# A nanobody against a RelE/ParE family toxin

The target is a type II toxin-antitoxin system RelE/ParE family toxin from Verrucomicrobiota.

Target sequence: MDRRLVWTEKASGDIEATVRYIARRDPGAAARMGLGIYDRAQILLTQPEAGTILDEQRDGGWRKLIFRRWKIVYAIRGDAVIVGRVWPAAMGEADMQTPL

Starting nanobody, numbered sequentially along the chain: EVQLVESGGGLVQAGGSLRLFCAASGFDVGDYAIAWLRQAPGKRREWVALIFFFKLTVYADSVKDRFTISRDNAKNTVSLQMNSLKPEDTAIYFCARSGAGGFKLWGQGTQVTVSS

A model of the two together, with the target as the first chain:
């Protein structure tokens, strides 16, 4: 009954890369950014359709939820919300052709 | 009832080691980011170490390479191994769970005193 938030290896790696990059100069800012991304994604446990549809023509039903300069890219699968990628909002469309 | 309880503090000589423990009840530590913070007398509480649910850890520059945060999901605890302790590490140490807008759930704290 409870919805689960699942982070793929790709999504976890995206956050890790971001946090490590920032932490080289400002560990406090890195911690705040990583926590913010995680905290923003928690809204999906109660509002899984809060993000906008990323590609309406894709069968996967991917959505994006914006946090600051980041896109949290996710899909709803049964009782799980699967976060597939996290990357800069100014970046082009994610490569969703690679399997999660 | 959701709570965090710190333990393991004490008096230690400079250069020594201590391990702190943070026991959680009412929630699983594996589902949250858990941090250790500290507050020295007359100073603001400062962040020292953080562990994310996906195992990534981040440390403040002042403790990097000396402190190690870890999590034991079976015991529902988070610990802080503190090595090469300095008098500047003297503080009350708190563990905290992430929440909206920062760290909202805190323990009572455990005193660490490092003497010369």
């Amino acid at each position: 009954m409870d919805r689960r938030l699942v982070w793929t290896e790709k999504a976890s790696g995206d956050i890790e890369a971001t946090v490590r990059y920032i932490a080289r100069r400002d560990p406090g800012a890195a911690a705040r950014m990583g926590l913010g991304i995680y905290d923003r994604a928690q809204i999906l446990l109660t509002q899984p359709e809060a993000g906008t549809i990323l590609d309406e023509q894709r069968d996967g039903g991917w959505r994006k939820l914006i946090f600051r300069r980041w896109k949290i890219v996710y899909a709803i699968r049964g009782d799980a919300v699967i976060v597939g990628r996290v990357w800069p909002a100014a970046m082009g469309e994610a490569d969703m052709q690679t399997p999660l | 009832e959701v709570q965090l309880v710190e333990s393991g503090g004490g008096l230690v000589q400079a250069g020594g080691s201590l391990r702190l423990f943070c026991a959680a009840s009412g929630f699983d530590v594996g589902d949250y980011a858990i941090a250790w913070l500290r507050q020295a007398p007359g100073k603001r509480r400062e962040w020292v170490a953080l562990i994310f649910f996906f195992k990534l850890t981040v440390y403040a520059d002042s403790v990097k390479d000396r402190f190690t945060i870890s999590r034991d999901n079976a015991k529902n605890t988070v610990s802080l191994q503190m090595n090469s302790l300095k008098p500047e590490d003297t503080a009350i140490y708190f563990c905290a769970r992430s929440g909206a807008g920062g760290f909202k759930l805190w323990g009572q704290g455990t005193q660490v005193t490092v003497s010369s």

All structures and changes in binding described here are computational predictions, not experimental observations.

## CDR1 and CDR2 against the target helices

Trial 1 makes A33P+F53L+L56V in the binder's CDR1 and CDR2. Predicted binding is stronger, and this design becomes the baseline, on which edits are made until another surpasses it. Where A33 only grazed target L35, proline rests against L35 and Y38. L53 keeps the contacts with target W7 and Y38, and V56 those with E16 and V19. Nearby, binder F52 gains target Y38, binder F54 trades target I15 for E9, and binder D31 loses a backbone hydrogen bond. Closer nonpolar packing may explain the gain, though no edit can be credited alone.

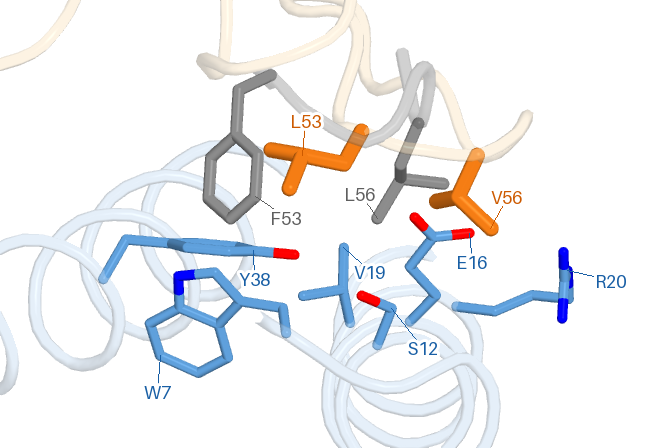
F53L and L56V near target W7, E16, V19 and Y38, with old side chains gray, new ones orange and target residues blue. Here and below, any dashes link polar atoms that lie close in one sampled model; the description keeps to bonds found in a majority of the models.

Trial 2 tries F52E in CDR2, and predicted binding is far weaker. The phenylalanine spans target E16, V19, G34 and Y38, whereas the variant has no reliable placement. A carboxylate is probably costly to bury here, especially beside an acidic residue.

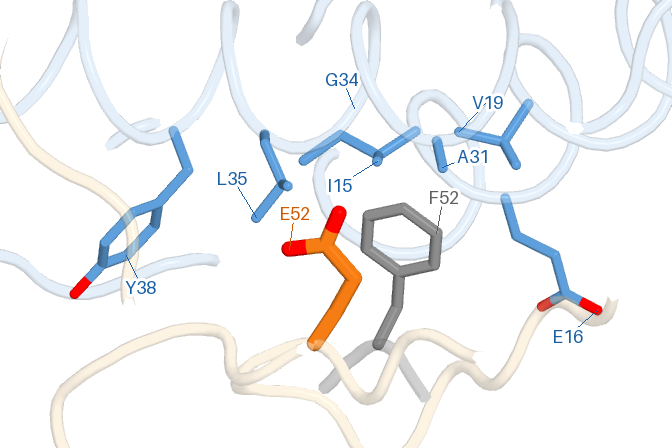
F52E among target E16, V19, G34 and Y38.

Trial 3, V58S in CDR2, is inferior by the score. Valine lies against the ring of target P27, while serine only brushes E16 and V19. The small polar side chain seems a poor substitute in this hydrophobic contact.

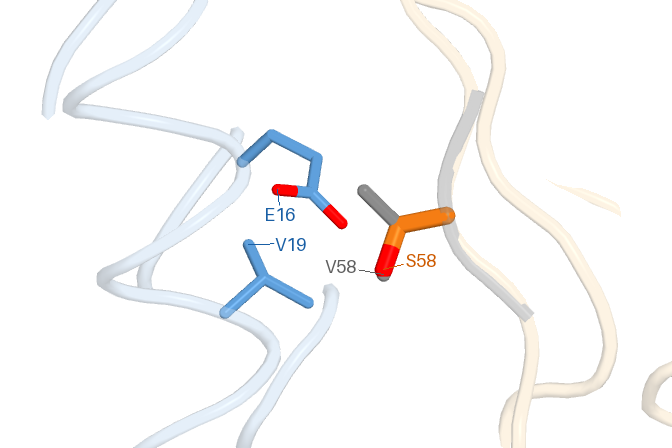
V58S near target E16 and V19, with the old binder overlaid on the new pose.

With V56N in trial 4, predicted binding is much weaker. Valine's packing against target E16 and V19 gives way to an uncertain binding mode. A polar amide may be hard to accommodate against these residues' hydrocarbon portions.

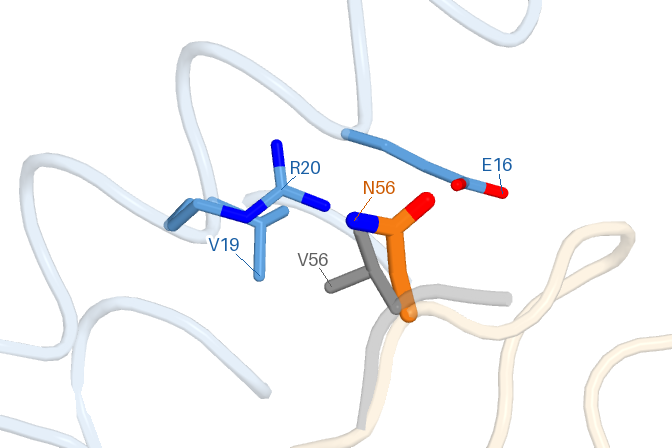
V56N overlaid on the earlier pose, beside target E16, V19 and R20.

Trial 5 places P33W in CDR1 and is far inferior by the score. Proline fits against target L35 and Y38, but the tryptophan variant cannot be placed with confidence. The indole is probably too large for the space.

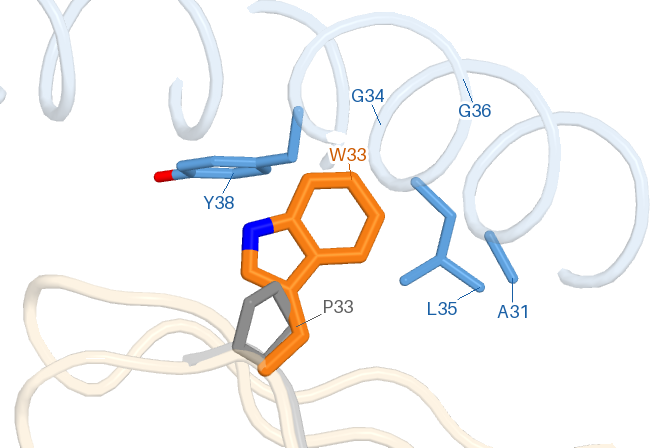
P33W overlaid on the earlier pose, near target G34, L35 and Y38.

## CDR2 and the adjoining CDR3 surface

Trial 6 combines L50Y in CDR2 with G99K+F103S in CDR3, and predicted binding is weaker. Tyrosine retains leucine's contacts with target A31 and L35, but serine gives up phenylalanine's hold on L35, and lysine finds no lasting partner. Binder F52 also loses target V19, and binder G102 its backbone hydrogen bond to target D39. Uncovering nonpolar surface is one plausible cost.

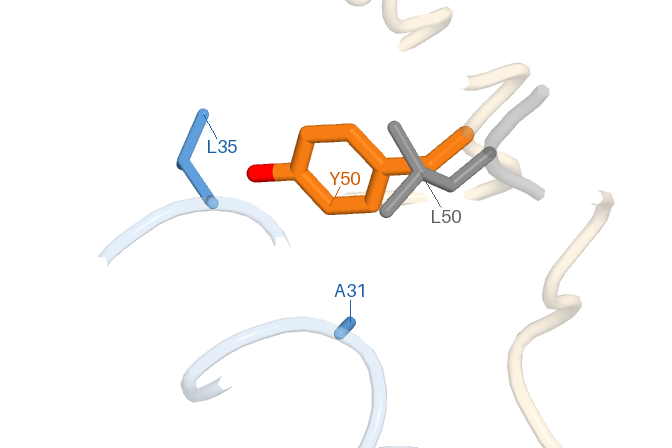
L50Y beside target A31 and L35.

Trial 7, F52G, is far inferior by the score. Without the ring that bridges target E16, V19, G34 and Y38, no dependable pose emerges. Since glycine adds no charge, this suggests that the bulk of phenylalanine matters in its own right.

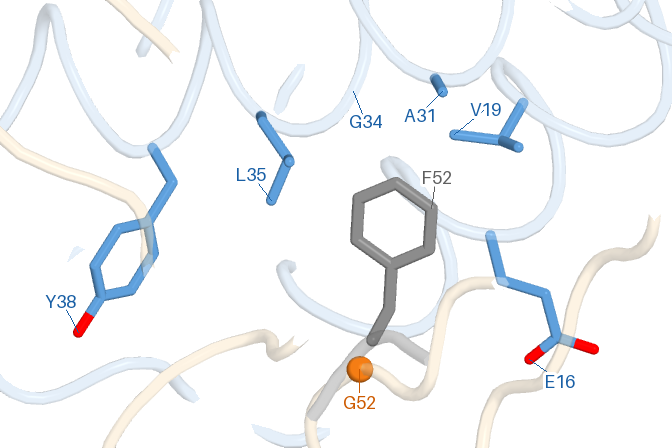
F52G among target E16, V19, G34 and Y38.

Trial 8 introduces K55G+V56R+G99A, giving weaker predicted binding. Arginine forms a salt bridge with target E16 and contacts G13 in place of V19, while the other two positions make little contact before or after. The binder shifts, picking up contacts elsewhere but separating its V58 from target P27. A new salt bridge thus need not improve the interface as a whole.

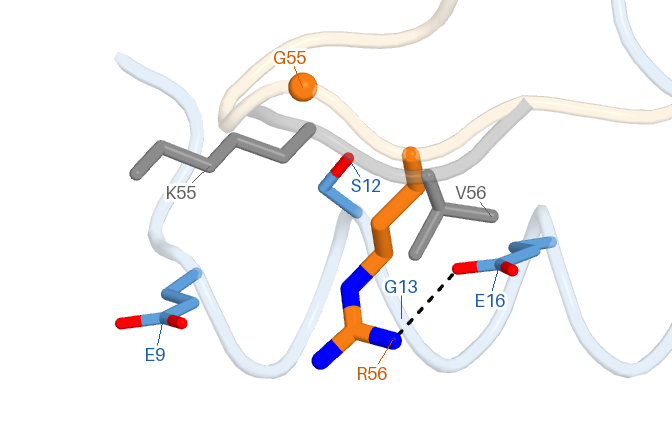
V56R and K55G near target G13 and E16, with the old binder overlaid on the new pose.

In trial 9, L50W+F54M+G102P is inferior by the score. Tryptophan still meets target A31 and L35, and methionine lies against target S12 and E16 where phenylalanine met E9 and S12. Proline, which lacks a backbone NH, loses glycine's hydrogen bond to target D39. Any of the three edits could be responsible.

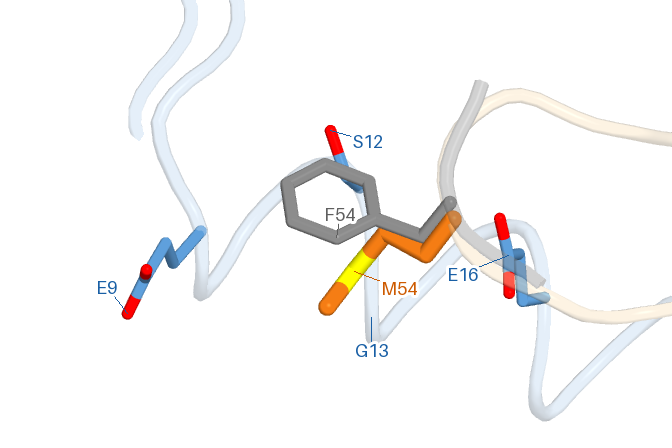
F54M beside target E9, S12, G13 and E16.

Trial 10 makes F52R+F54H+S98K, and predicted binding is far weaker. Two well-packed CDR2 phenylalanines become polar, and a CDR3 serine at the fringe of target L35 and D39 becomes charged. The resulting pose is unresolved. Losing binder F52 could suffice, given the single edits there.

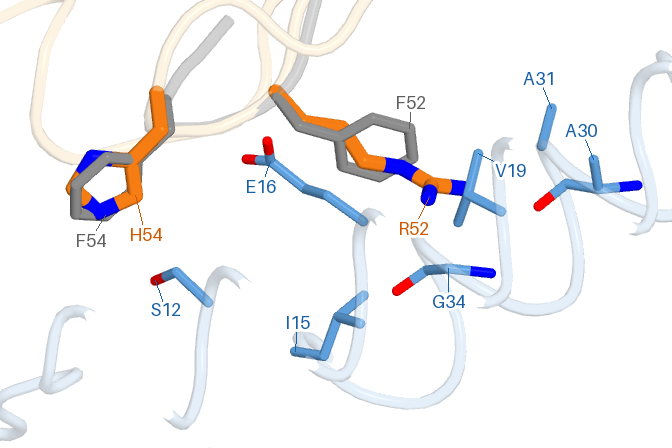
F52R and F54H overlaid on the earlier pose, near target S12, E16, V19 and G34.

## The loops around target E16 and D39

Trial 11, V56A+G101R, leaves predicted binding about the same. Alanine keeps target E16 but no longer reaches V19. In CDR3, the backbone hydrogen bond to target D39 passes from binder G102 to R101. Unless the edits offset each other, position 56 tolerates a smaller nonpolar residue much better than it does asparagine.

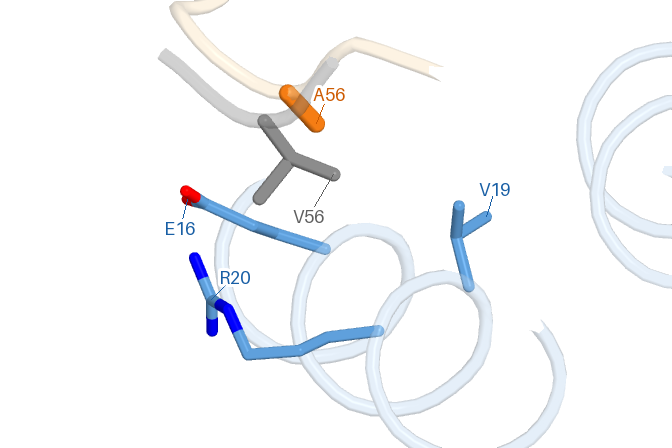
V56A beside target E16, V19 and R20.

Trial 12 makes the single CDR2 edit F54L. It is far superior by the score and becomes the baseline. Leucine preserves the packing against target E9 and S12 and the backbone hydrogen bond to E16, and adds packing against E16. The branched side chain appears to fit this helix surface better than a flat ring. The gain comes even though binder G102 loses its hydrogen bond to target D39.

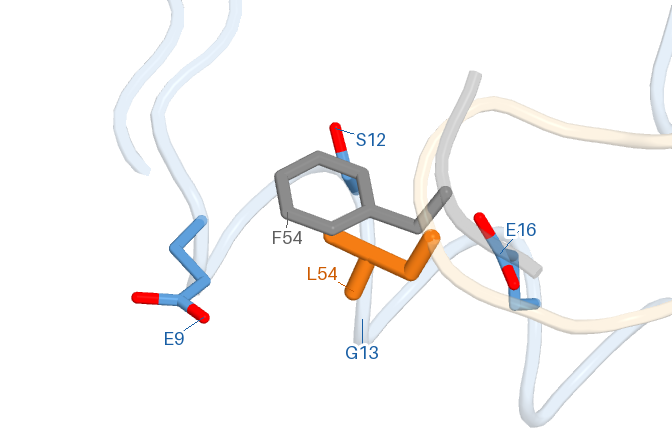
F54L beside target E9, S12, G13 and E16.

Trial 13 tests V56A+A100I+G101R and is level with the baseline by the score. Alanine again gives up target V19 while holding E16. Isoleucine meets target Q42 as alanine did, and arginine keeps glycine's backbone hydrogen bond to target D39. The larger CDR3 side chains find no new partners.

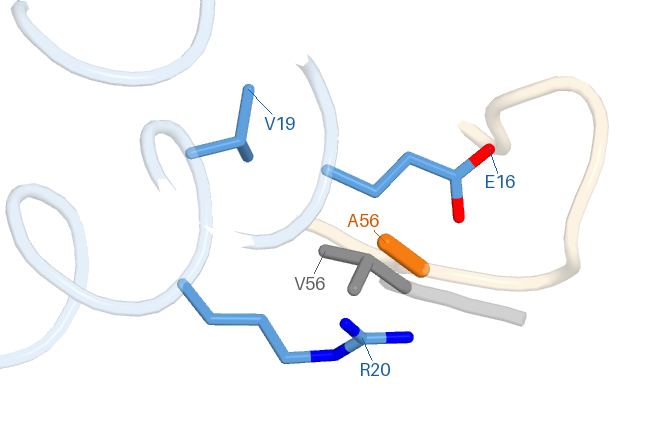
V56A with target E16, V19 and R20.

With V58Y in trial 14, predicted binding is far weaker. Tyrosine contacts target V19 and A23 instead of P27. Binder V56 loses target V19, binder L53 loses its backbone hydrogen bond to target E16, and the CDR3 bonds to target D39 rearrange. The large ring probably disturbs the seating of CDR2. Together with V58S, this points to a compact nonpolar residue here.

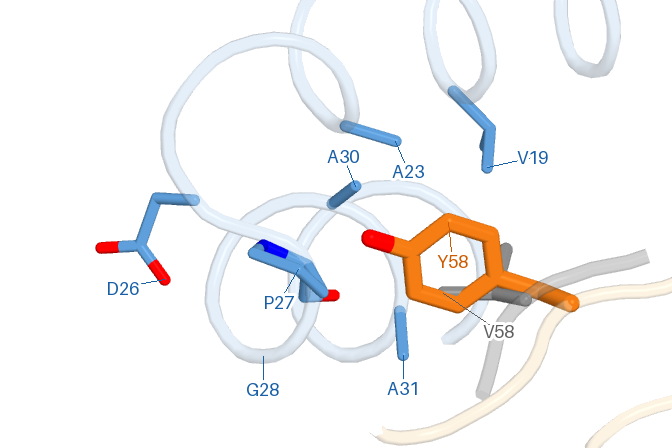
V58Y near target V19, A23 and P27.

Trial 15, P33V+F52G+Y59A, is far inferior by the score. It replaces the proline against target L35 and Y38, the central phenylalanine, and a CDR2 tyrosine that only skims target P27. No trustworthy pose results, as with F52G alone, so little can be learned about the other two edits.

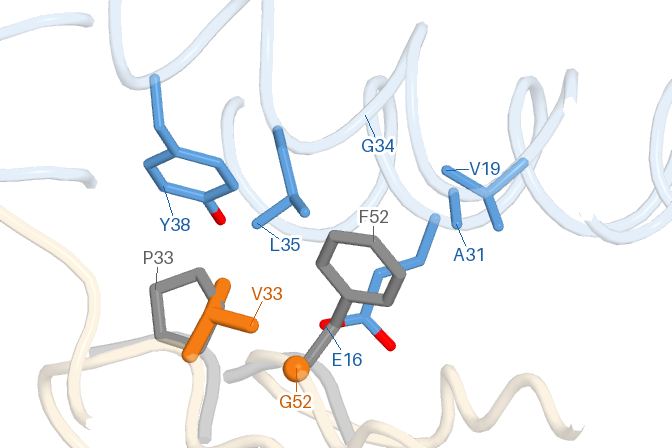
F52G and P33V overlaid on the earlier pose, near target V19, G34, L35 and Y38.

Trial 16 pairs K55G+G101R. Predicted binding is stronger, and both edits enter the baseline. The two positions keep their backbone hydrogen bonds, to target E16 and D39 respectively, while binder framework residue W47 loses target G28. Glycine removes a positive charge close to target R20. Relief of that repulsion is a reasonable explanation, although neither edit is tested alone.

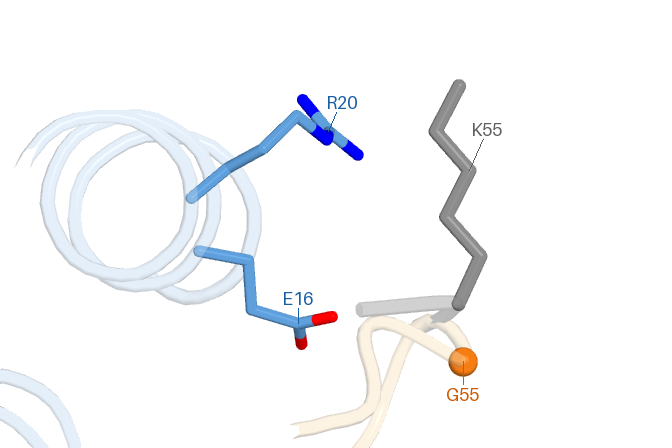
K55G beside target E16 and R20.

In trial 17, L53F+G55V+G99R gives much weaker predicted binding. Phenylalanine adds target I15 to W7 and Y38, and arginine makes a salt bridge with target D39. However, binder positions 53, 54 and 55 all lose their backbone hydrogen bonds to target E16, and binder F52 parts from target E16 and Y38. Valine may resist a turn that glycine adopts easily, or the larger ring may displace the loop.

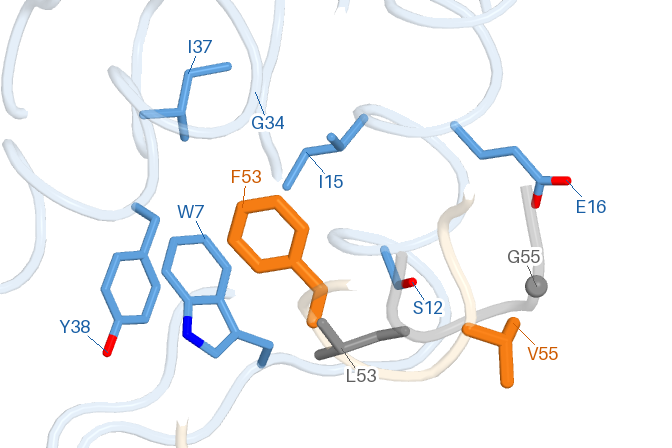
L53F and G55V near target W7, S12, I15, E16 and Y38.

Trial 18 makes A100L+G102A in CDR3, and predicted binding is essentially unchanged. Position 100 loses a glancing contact with target D39, and position 102 acquires one. Both side chains seem too peripheral to matter much.

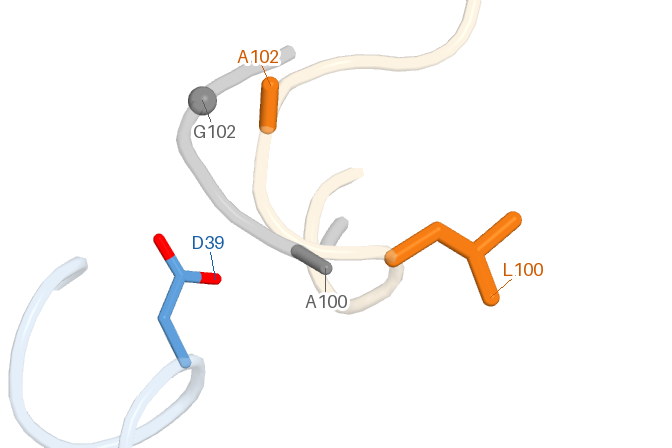
A100L and G102A near target D39.

Trial 19, F52T+V56Y, is far inferior by the score. Of phenylalanine's partners, threonine retains only target V19. Tyrosine lies against target E16 and now R20, but binder residues 53 to 56 lose their backbone hydrogen bonds to E16. A ring at position 56 apparently cannot stand in for the one at 52.

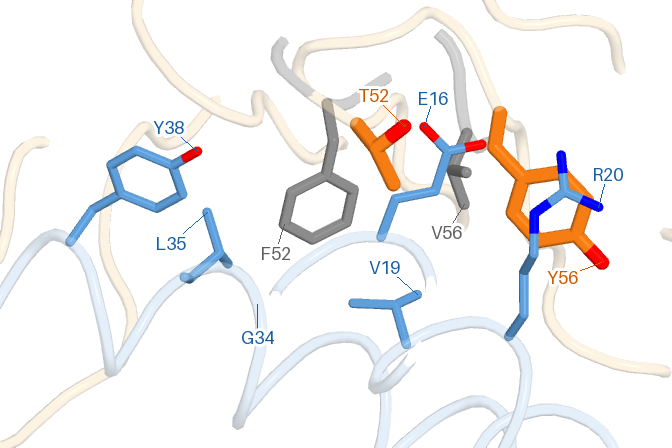
F52T and V56Y near target E16, V19, R20, G34 and Y38.

## The interface as a whole

The best design comes from trial 16 and carries A33P+F53L+F54L+K55G+L56V+G101R. Its predicted binding is far stronger than that of the starting nanobody, and its interface is modelled with confidence.

Final sequence: EVQLVESGGGLVQAGGSLRLFCAASGFDVGDYPIAWLRQAPGKRREWVALIFLLGVTVYADSVKDRFTISRDNAKNTVSLQMNSLKPEDTAIYFCARSGARGFKLWGQGTQVTVSS

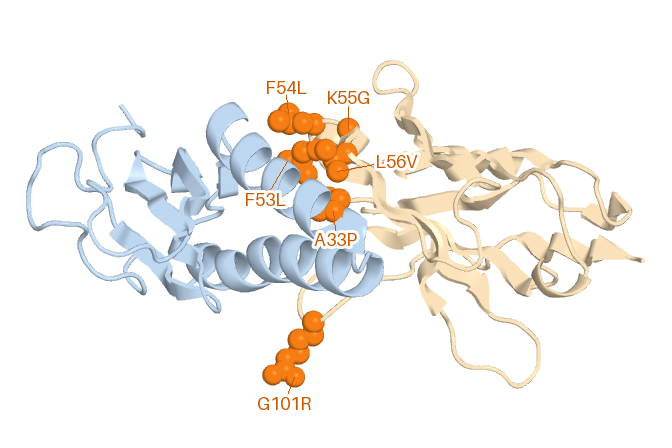
The final complex, with the target pale blue, the binder pale orange and side chains that differ from the start as orange spheres.

The predictions favor a binder whose CDR2 lays nonpolar side chains against the target helices while the backbone of residues 53 to 56 hydrogen-bonds to target E16. Binder F52 is central, spanning target E16, V19, G34 and Y38. Leucine at 54, against target E9, S12 and E16, is the clearest individual gain. Compact nonpolar residues suit position 56 and position 58, where valine meets target P27.

Binder P33, L53, G55 and R101 are favored as parts of combined edits. Binder P33, L50 and F103 cover target L35, and CDR3 reaches target D39 through a backbone hydrogen bond, with some freedom in the side chains at 100 to 102.

The predictions disfavor replacing binder F52, placing large rings at 33 or 58, and putting small polar residues at 56 or 58. They also give no advantage to designs that gain a salt bridge while disturbing the packing or backbone hydrogen bonds of CDR2.